Mutating a minibinder against a bacterial zinc-finger protein

The target was a bacterial transcription factor zinc-finger domain-containing protein, or possibly one domain of it: MKCPKCGTENMEVFSVRKVAVERCSSCGGIWFDARELSQLLDQDARHVASLRRGSVNVQLEGKKGFCPRDGAELLRVYSSIDHSVILDACAECRGIWLDGGEFEKLFTAPQS

The starting design was a 75-residue minibinder: NIMKKVKEKKDGLAKLEEKDFTLYPLLEKDKKGNYEFQAIIKLKNKPEIYFFIHPKAKSLEEIDKRLEKFIKKIQ

Folding the sequences together gives this model.
């Protein structure tokens, strides 16, 4: 799998609560297939600690990304949870890319 | 009712066109019987802005309520 943002072949699969996600070892971003992000945002903090780590890379924040499943350009999307977080989403396969540090922002955002 | 339209068009459409917005829905059920809804929303008066919502609830009525509230907020 090619990284949606940096284009390297350095994506690594790992499991969190039996959900397999892929992290780019070069830029620290994470690819979530359909429904996986919402499932993991519901987890206890102890169980998703590996997803909560990561650093913001400001040089990638505005960069266009491409879906690793179908190659389509990802849509730049504001999150309903925290409008300061911009996701990259595939309208076709419904996968989601988060830059490094963005999972933590969504996980800790106030909910009502 | 937006969620009624989503359920009716689920098999044949990747998107739902409304008067003021376009919705790109994904509706599933988890193993516990909860509805998991994800959607990308494009407002027609803000053509370069997309929004993402992912409510989870035991009823489509609650998802519909959250979706309508969010859409009113971002317009």
């Amino acid at each position: 799998m090619k990284c949606p943002k940096c284009g390297t072949e350095n994506m690594e699969v790992f499991s969190v609560r039996k959900v397999a996600v892929e992290r780019c070892s070069s830029c620290g971003g994470i690819w979530f297939d359909a429904r996986e992000l919402s499932q993991l945002l519901d987890q206890d903090a102890r169980h998703v600690a590996s997803l909560r780590r990561g650093s913001v890379n400001v040089q990638l924040e505005g960069k266009k990304g491409f879906c690793p499943r179908d190659g389509a350009e990802l849509l730049r999307v504001y999150s309903s949870i925290d409008h300061s977080v911009i996701l990259d989403a595939c309208a076709e396969c419904r996968g989601i890319w988060l830059d490094g540090g963005e999972f933590e922002k969504l996980f800790t955002a106030p909910q009502s | 009712n937006i969620m009624k339209k989503v359920k009716e068009k689920k098999d044949g459409l990747a998107k739902l066109e409304e008067k003021d917005f376009t919705l790109y829905p994904l509706l599933e059920k988890d193993k516990k019987g909860n509805y998991e809804f994800q959607a990308i929303i494009k407002l027609k008066n803000k053509p370069e802005i997309y929004f993402f919502i992912h409510p989870k609830a035991k009823s489509l009525e609650e998802i519909d309520k959250r979706l309508e509230k969010f859409i009113k907020k971002i317009q």

The site combined a nonpolar patch on the target's strands (L75, V77, L87, A89, I96) with a more polar stretch running from R35 to D42, and with R94. The binder's fourth strand paired with the target backbone at Y78 and S80, laying Y50 and F52 on the patch, while its second and third strands reached the target's R35 and R94. All structures here were computed, and so was every verdict on whether a mutation helped binding, hurt it or made no difference.

The first variant, P to N at position 25 with E to D at position 28, ranked better and became the current lead. The shorter acid formed a salt bridge with the target's R35, which the glutamate had only leaned against, while N25 hardly reached the target's R94. The pose also shifted, and the binder's Q38 gained a hydrogen bond to the backbone of R94. The new charge pair may have helped, but neither mutation was tested alone.

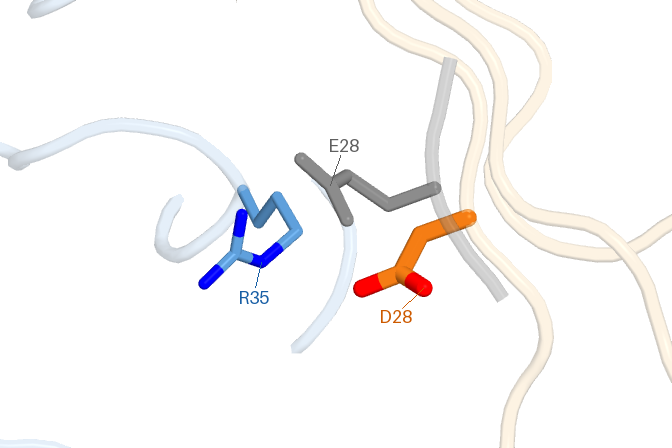
E to D at position 28 beside the target's R35, with the old side chain gray, the new one orange and target residues blue. In every panel, a dashed line is a polar contact in that particular model; the text counts only contacts that most of the models share.

E to D at position 48 with F to Y at position 52 was predicted to weaken binding. The shorter D48 lost its hold on the target's Y78. In a shifted pose, Y52 paired with the target strand and lay on L87 and I96, but the binder's I49 gave up its own pairing and its contact with V77. That exchange was apparently a poor one.

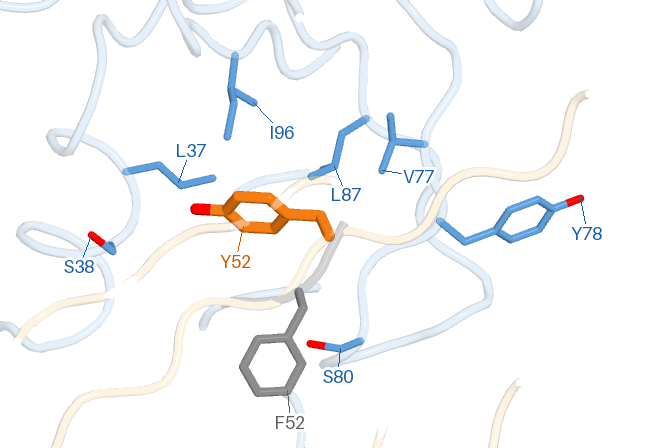
F to Y at position 52, with target residues V77, Y78, S80, L87 and I96.

With L to F at position 26, predicted affinity fell sharply. The leucine, on the second strand, had rested against the target's A34 and R35. A rigid ring may not fit there, but the variant could not be placed reliably, so its contacts offered no explanation.

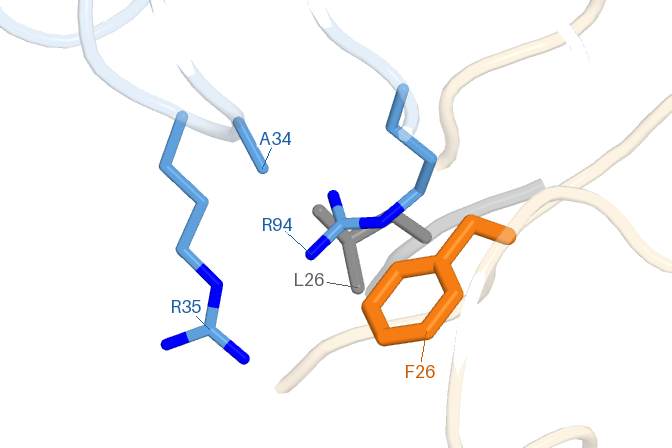
L to F at position 26, with target residues A34, R35 and R94.

L to D at position 13 with N to W at position 25 underperformed in silico. L13, on the first strand, had lain against the target's R94, which N25 only grazed. This complex was also too uncertain to interpret, leaving the cause open.

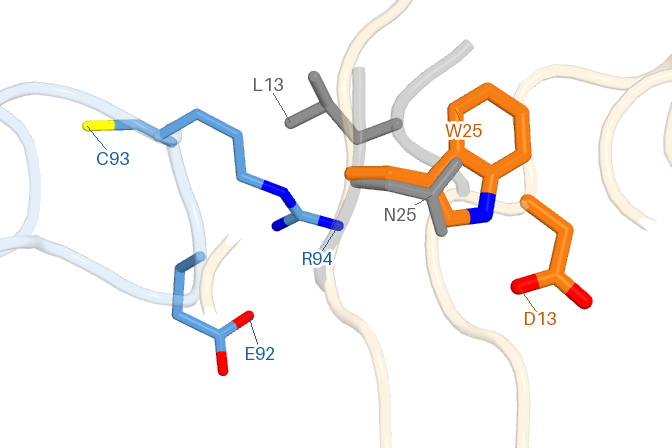
L to D at position 13 and N to W at position 25, laid onto the earlier pose near target residues E92, C93 and R94.

Pairing E to D at position 36 with I to V at position 49 left predicted affinity about the same. D36 formed a hydrogen bond to the target's S38, which E36 had merely brushed. V49 lost the target's L75 but kept V77 and the backbone pairing with Y78, suggesting that a smaller side chain sufficed.

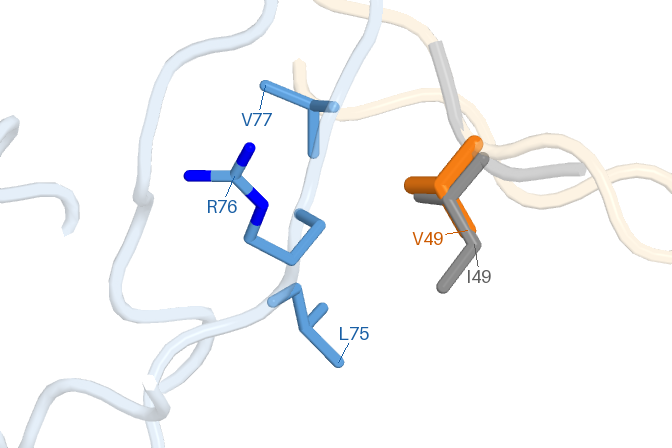
I to V at position 49, with target residues L75, R76 and V77.

K to E at position 7 with L to K at position 13 was predicted to strengthen binding, and this variant became the current lead. Position 7, in the first helix, had no stable target contact either way. K13 still packed on the target's R94 and added a hydrogen bond to the backbone of E92. Lysine offers both a greasy stem and a donor at its tip, which makes it the likelier contributor, although it was not isolated.

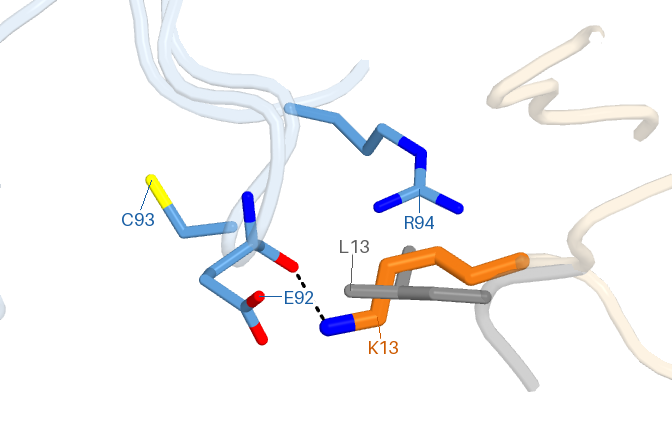
L to K at position 13, with target residues E92, C93 and R94.

I to V at position 40 ranked worse. From the third strand, the isoleucine had packed on the target's A89 and A91, whereas valine only skimmed L75, V77 and A89. Alanines offer little protruding surface, so the binder probably needed the extra carbon to reach them.

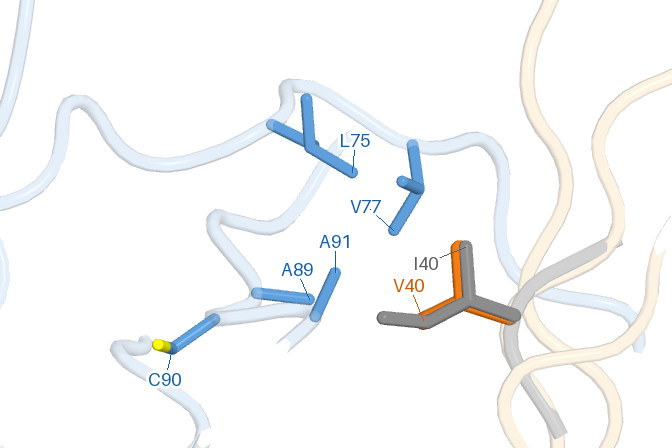
I to V at position 40, with target residues L75, V77, A89 and A91.

N to V at position 25 with Y to L at position 50 was expected to hurt. V25 kept the backbone hydrogen bond that N25 now made to the target's R94, and L50 still met Y78. Elsewhere, the binder's I40 lost A91 and its E48 lost Y78. Leucine may cover a tyrosine less well than another ring does, but the contacts did not settle which mutation was responsible.

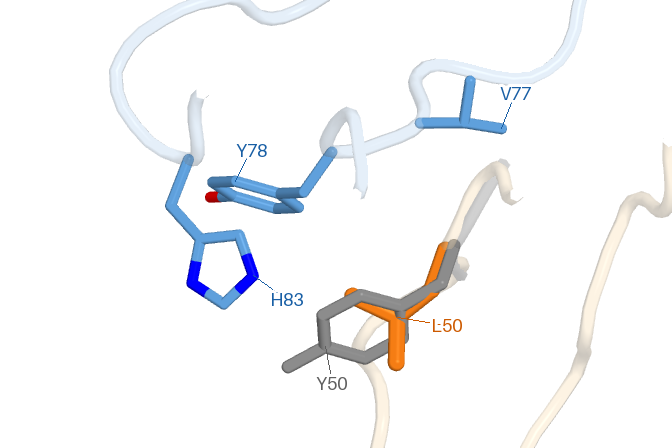
Y to L at position 50, with target residues V77, Y78 and H83.

Predicted binding held roughly steady after N to A at position 25 with D to S at position 28. A25 kept the backbone bond to the target's R94, and S28 touched R35 without a salt bridge. That charge pair thus seemed dispensable, though the pose moved and a new backbone hydrogen bond from the binder's D11 to R35 may have compensated.

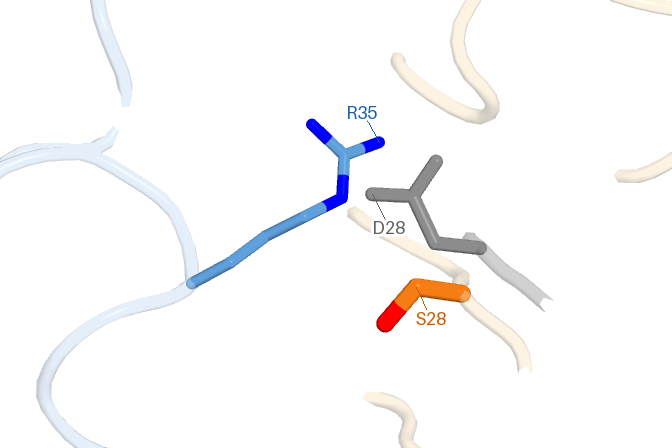
D to S at position 28, with the target's R35.

I to T at position 49 ranked about level with the current lead. The isoleucine had covered the target's L75 and V77 and paired with Y78, while the threonine made no lasting contact. The pose shifted and the binder's Y50 took over those roles, which plausibly explains the tolerance.

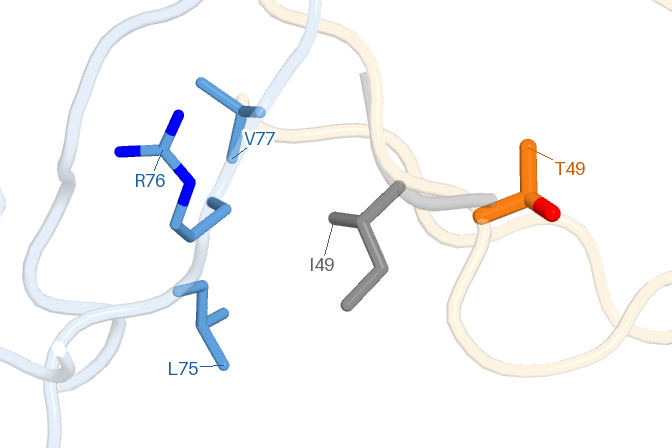
I to T at position 49, with target residues L75, R76 and V77.

N to A at position 25 with I to E at position 49 made little difference in silico. A25 again bonded to the target's R94 through its backbone. E49 left the nonpolar patch and just grazed the target's H83, while the binder's Y50 moved onto L75. The interface seemed to accommodate the charge by rearranging.

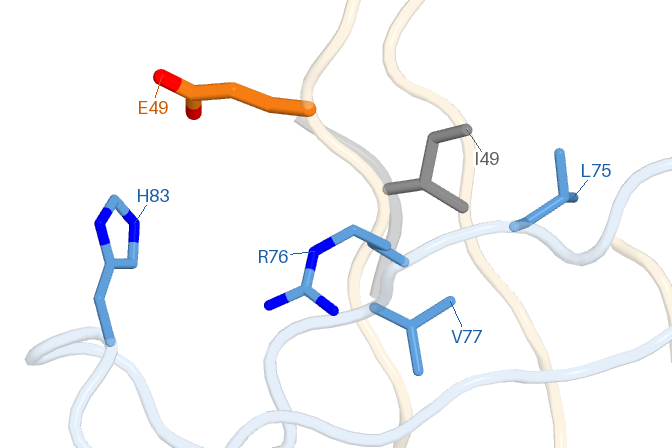
I to E at position 49, with target residues L75, V77 and H83.

E to R at position 36 increased predicted affinity, giving a new current lead. The glutamate had formed a salt bridge with the target's R35 in the preceding lead; the arginine instead lay along S38 and Q39 of the target helix. Its long side chain probably covered more surface, and its charge may have suited the nearby acidic D42.

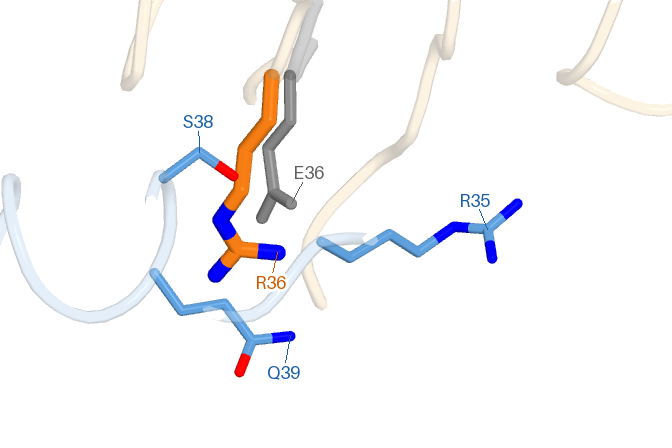
E to R at position 36, with target residues R35, S38 and Q39.

P to F at position 55 with R to Y at position 66 ranked far worse. P55, in a loop, had sat against the target's S38 and L41, and R66, in the second helix, against Q111. Neither ring kept a steady contact, and the binder's K13 and Q38 lost their hydrogen bonds to the target backbone. The disturbance was broad and could not be assigned to either mutation.

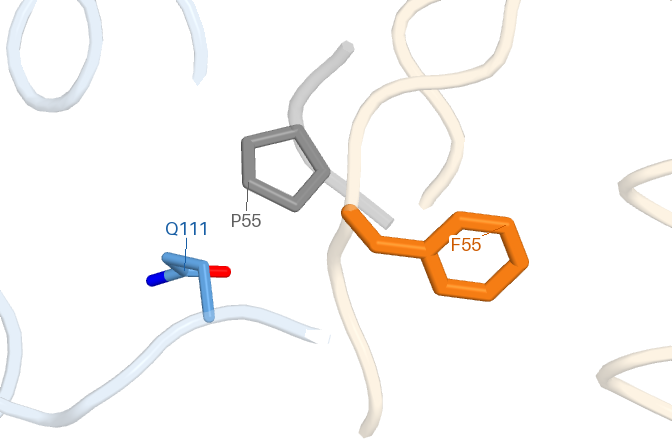
P to F at position 55, with the old binder laid onto the new pose and the target's Q111 drawn.

D to W at position 28 with I to T at position 49 outperformed the current lead in silico and replaced it. W28 gave up the salt bridge but spread over the target's R35 and S38, while the binder's R36 gained hydrogen bonding to S38 and a salt bridge with D42. T49 kept V77 and the pairing with Y78. Since threonine alone had been neutral in an earlier lead, the broad indole was the likelier source of the gain.

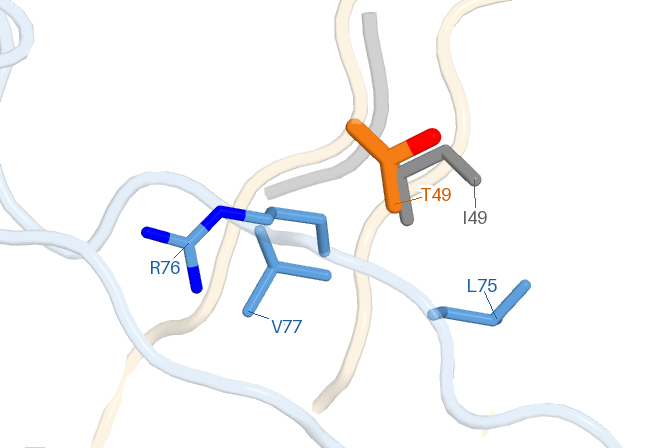
I to T at position 49, with target residues L75, R76 and V77.

N to P at position 25 with F to R at position 51 was predicted to weaken binding greatly. P25 preserved the backbone bond to the target's R94. F51 had been lying on the target's V77, S79, L87 and I96; arginine kept V77 and I96 but lost L87, probably a poor fit for a charged group on so nonpolar a surface.

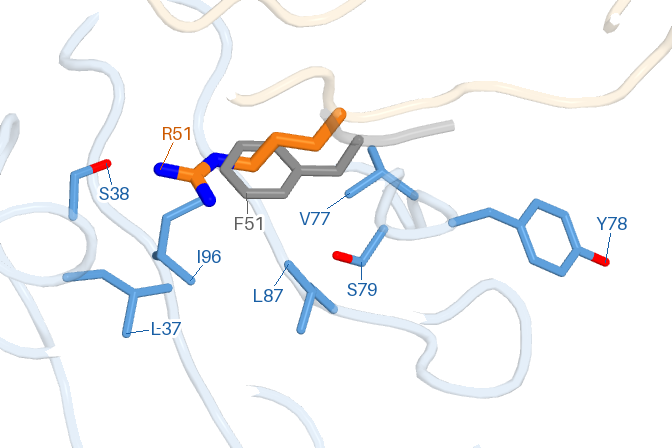
F to R at position 51, with target residues V77, Y78, S79, L87 and I96.

F to R at position 51 on its own ranked far worse. The arginine hydrogen-bonded to the target's H83, abandoning both the patch and the backbone pairing with Y78, and the binder's I40 lost L75 and A91. This mutation alone was enough for a large predicted loss, pointing to the phenylalanine as an anchor.

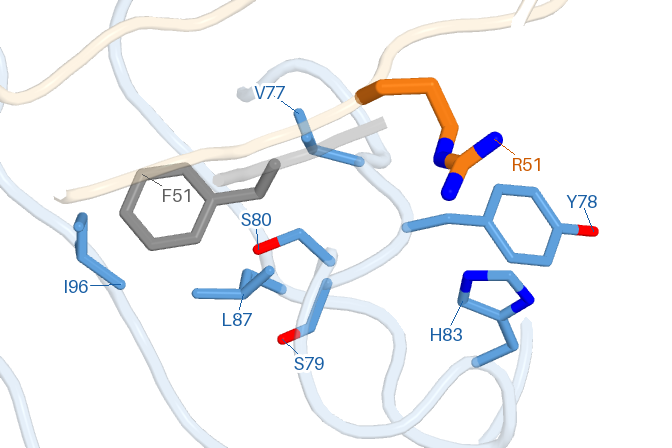
F to R at position 51, with target residues V77, Y78, H83, L87 and I96.

K to V at position 15 with F to R at position 51 decreased predicted affinity steeply. V15 just reached the target's R94, where the lysine had made no stable contact, and R51 only brushed Y78, S80 and H83. Nothing appeared to replace the lost ring.

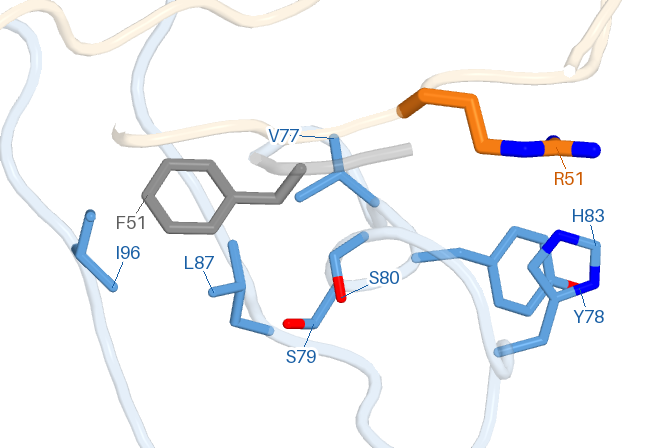
F to R at position 51, with target residues Y78, S80, H83, L87 and I96.

N to P at position 25 with F to L at position 52 underperformed in silico. P25 kept its backbone bond to the target's R94. F52 had been off the interface, but L52 settled on the target's V77 and I96 and paired with Y78 and S80, in a shifted pose that cost the binder's K13 its bond to E92. Leucine seemed to take over the site of F51, perhaps filling it less well, though the proline could also have contributed.

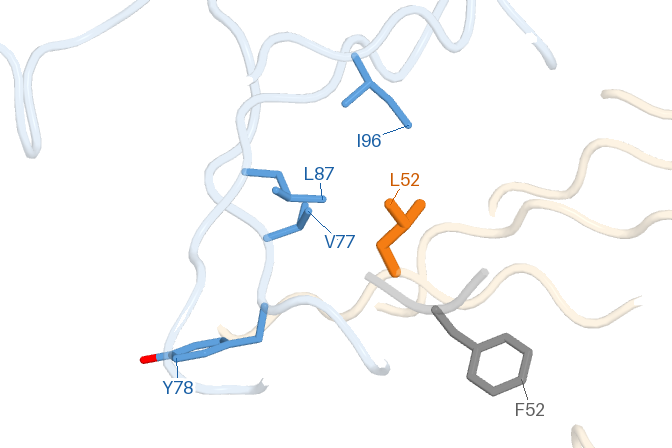
F to L at position 52, with target residues V77, Y78, L87 and I96.

The best design, which ranked far better than the start and had a confidently predicted interface, carried E7, K13, N25, W28, R36 and T49: NIMKKVEEKKDGKAKLEEKDFTLYNLLWKDKKGNYRFQAIIKLKNKPETYFFIHPKAKSLEEIDKRLEKFIKKIQ

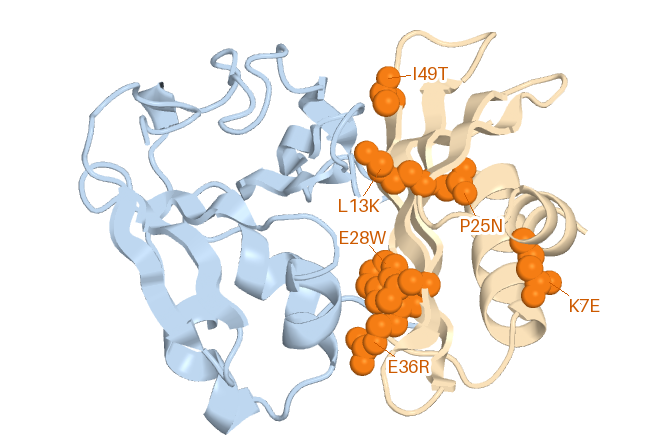
The whole final complex, with the target pale blue, the binder pale orange and side chains that differ from the start as orange spheres.

Overall, the predictions favored a binder strand paired with the target's Y78, with phenylalanine at position 51 covering V77, L87 and I96 and isoleucine at position 40 reaching A89 and A91. Along the polar stretch they favored arginine at position 36, facing the target's S38 and D42, and probably tryptophan at position 28 over R35. Lysine at position 13 appeared to suit the target's E92 backbone and R94. Position 49 tolerated varied side chains, and position 25 bonded through its backbone, so it seemed to need no particular one.

The predictions argued most clearly against arginine at position 51, phenylalanine at position 26 and shortening position 40 to valine. Less certainly, because those mutations came in pairs, they favored keeping the binder's E48, Y50, F52, P55 and R66.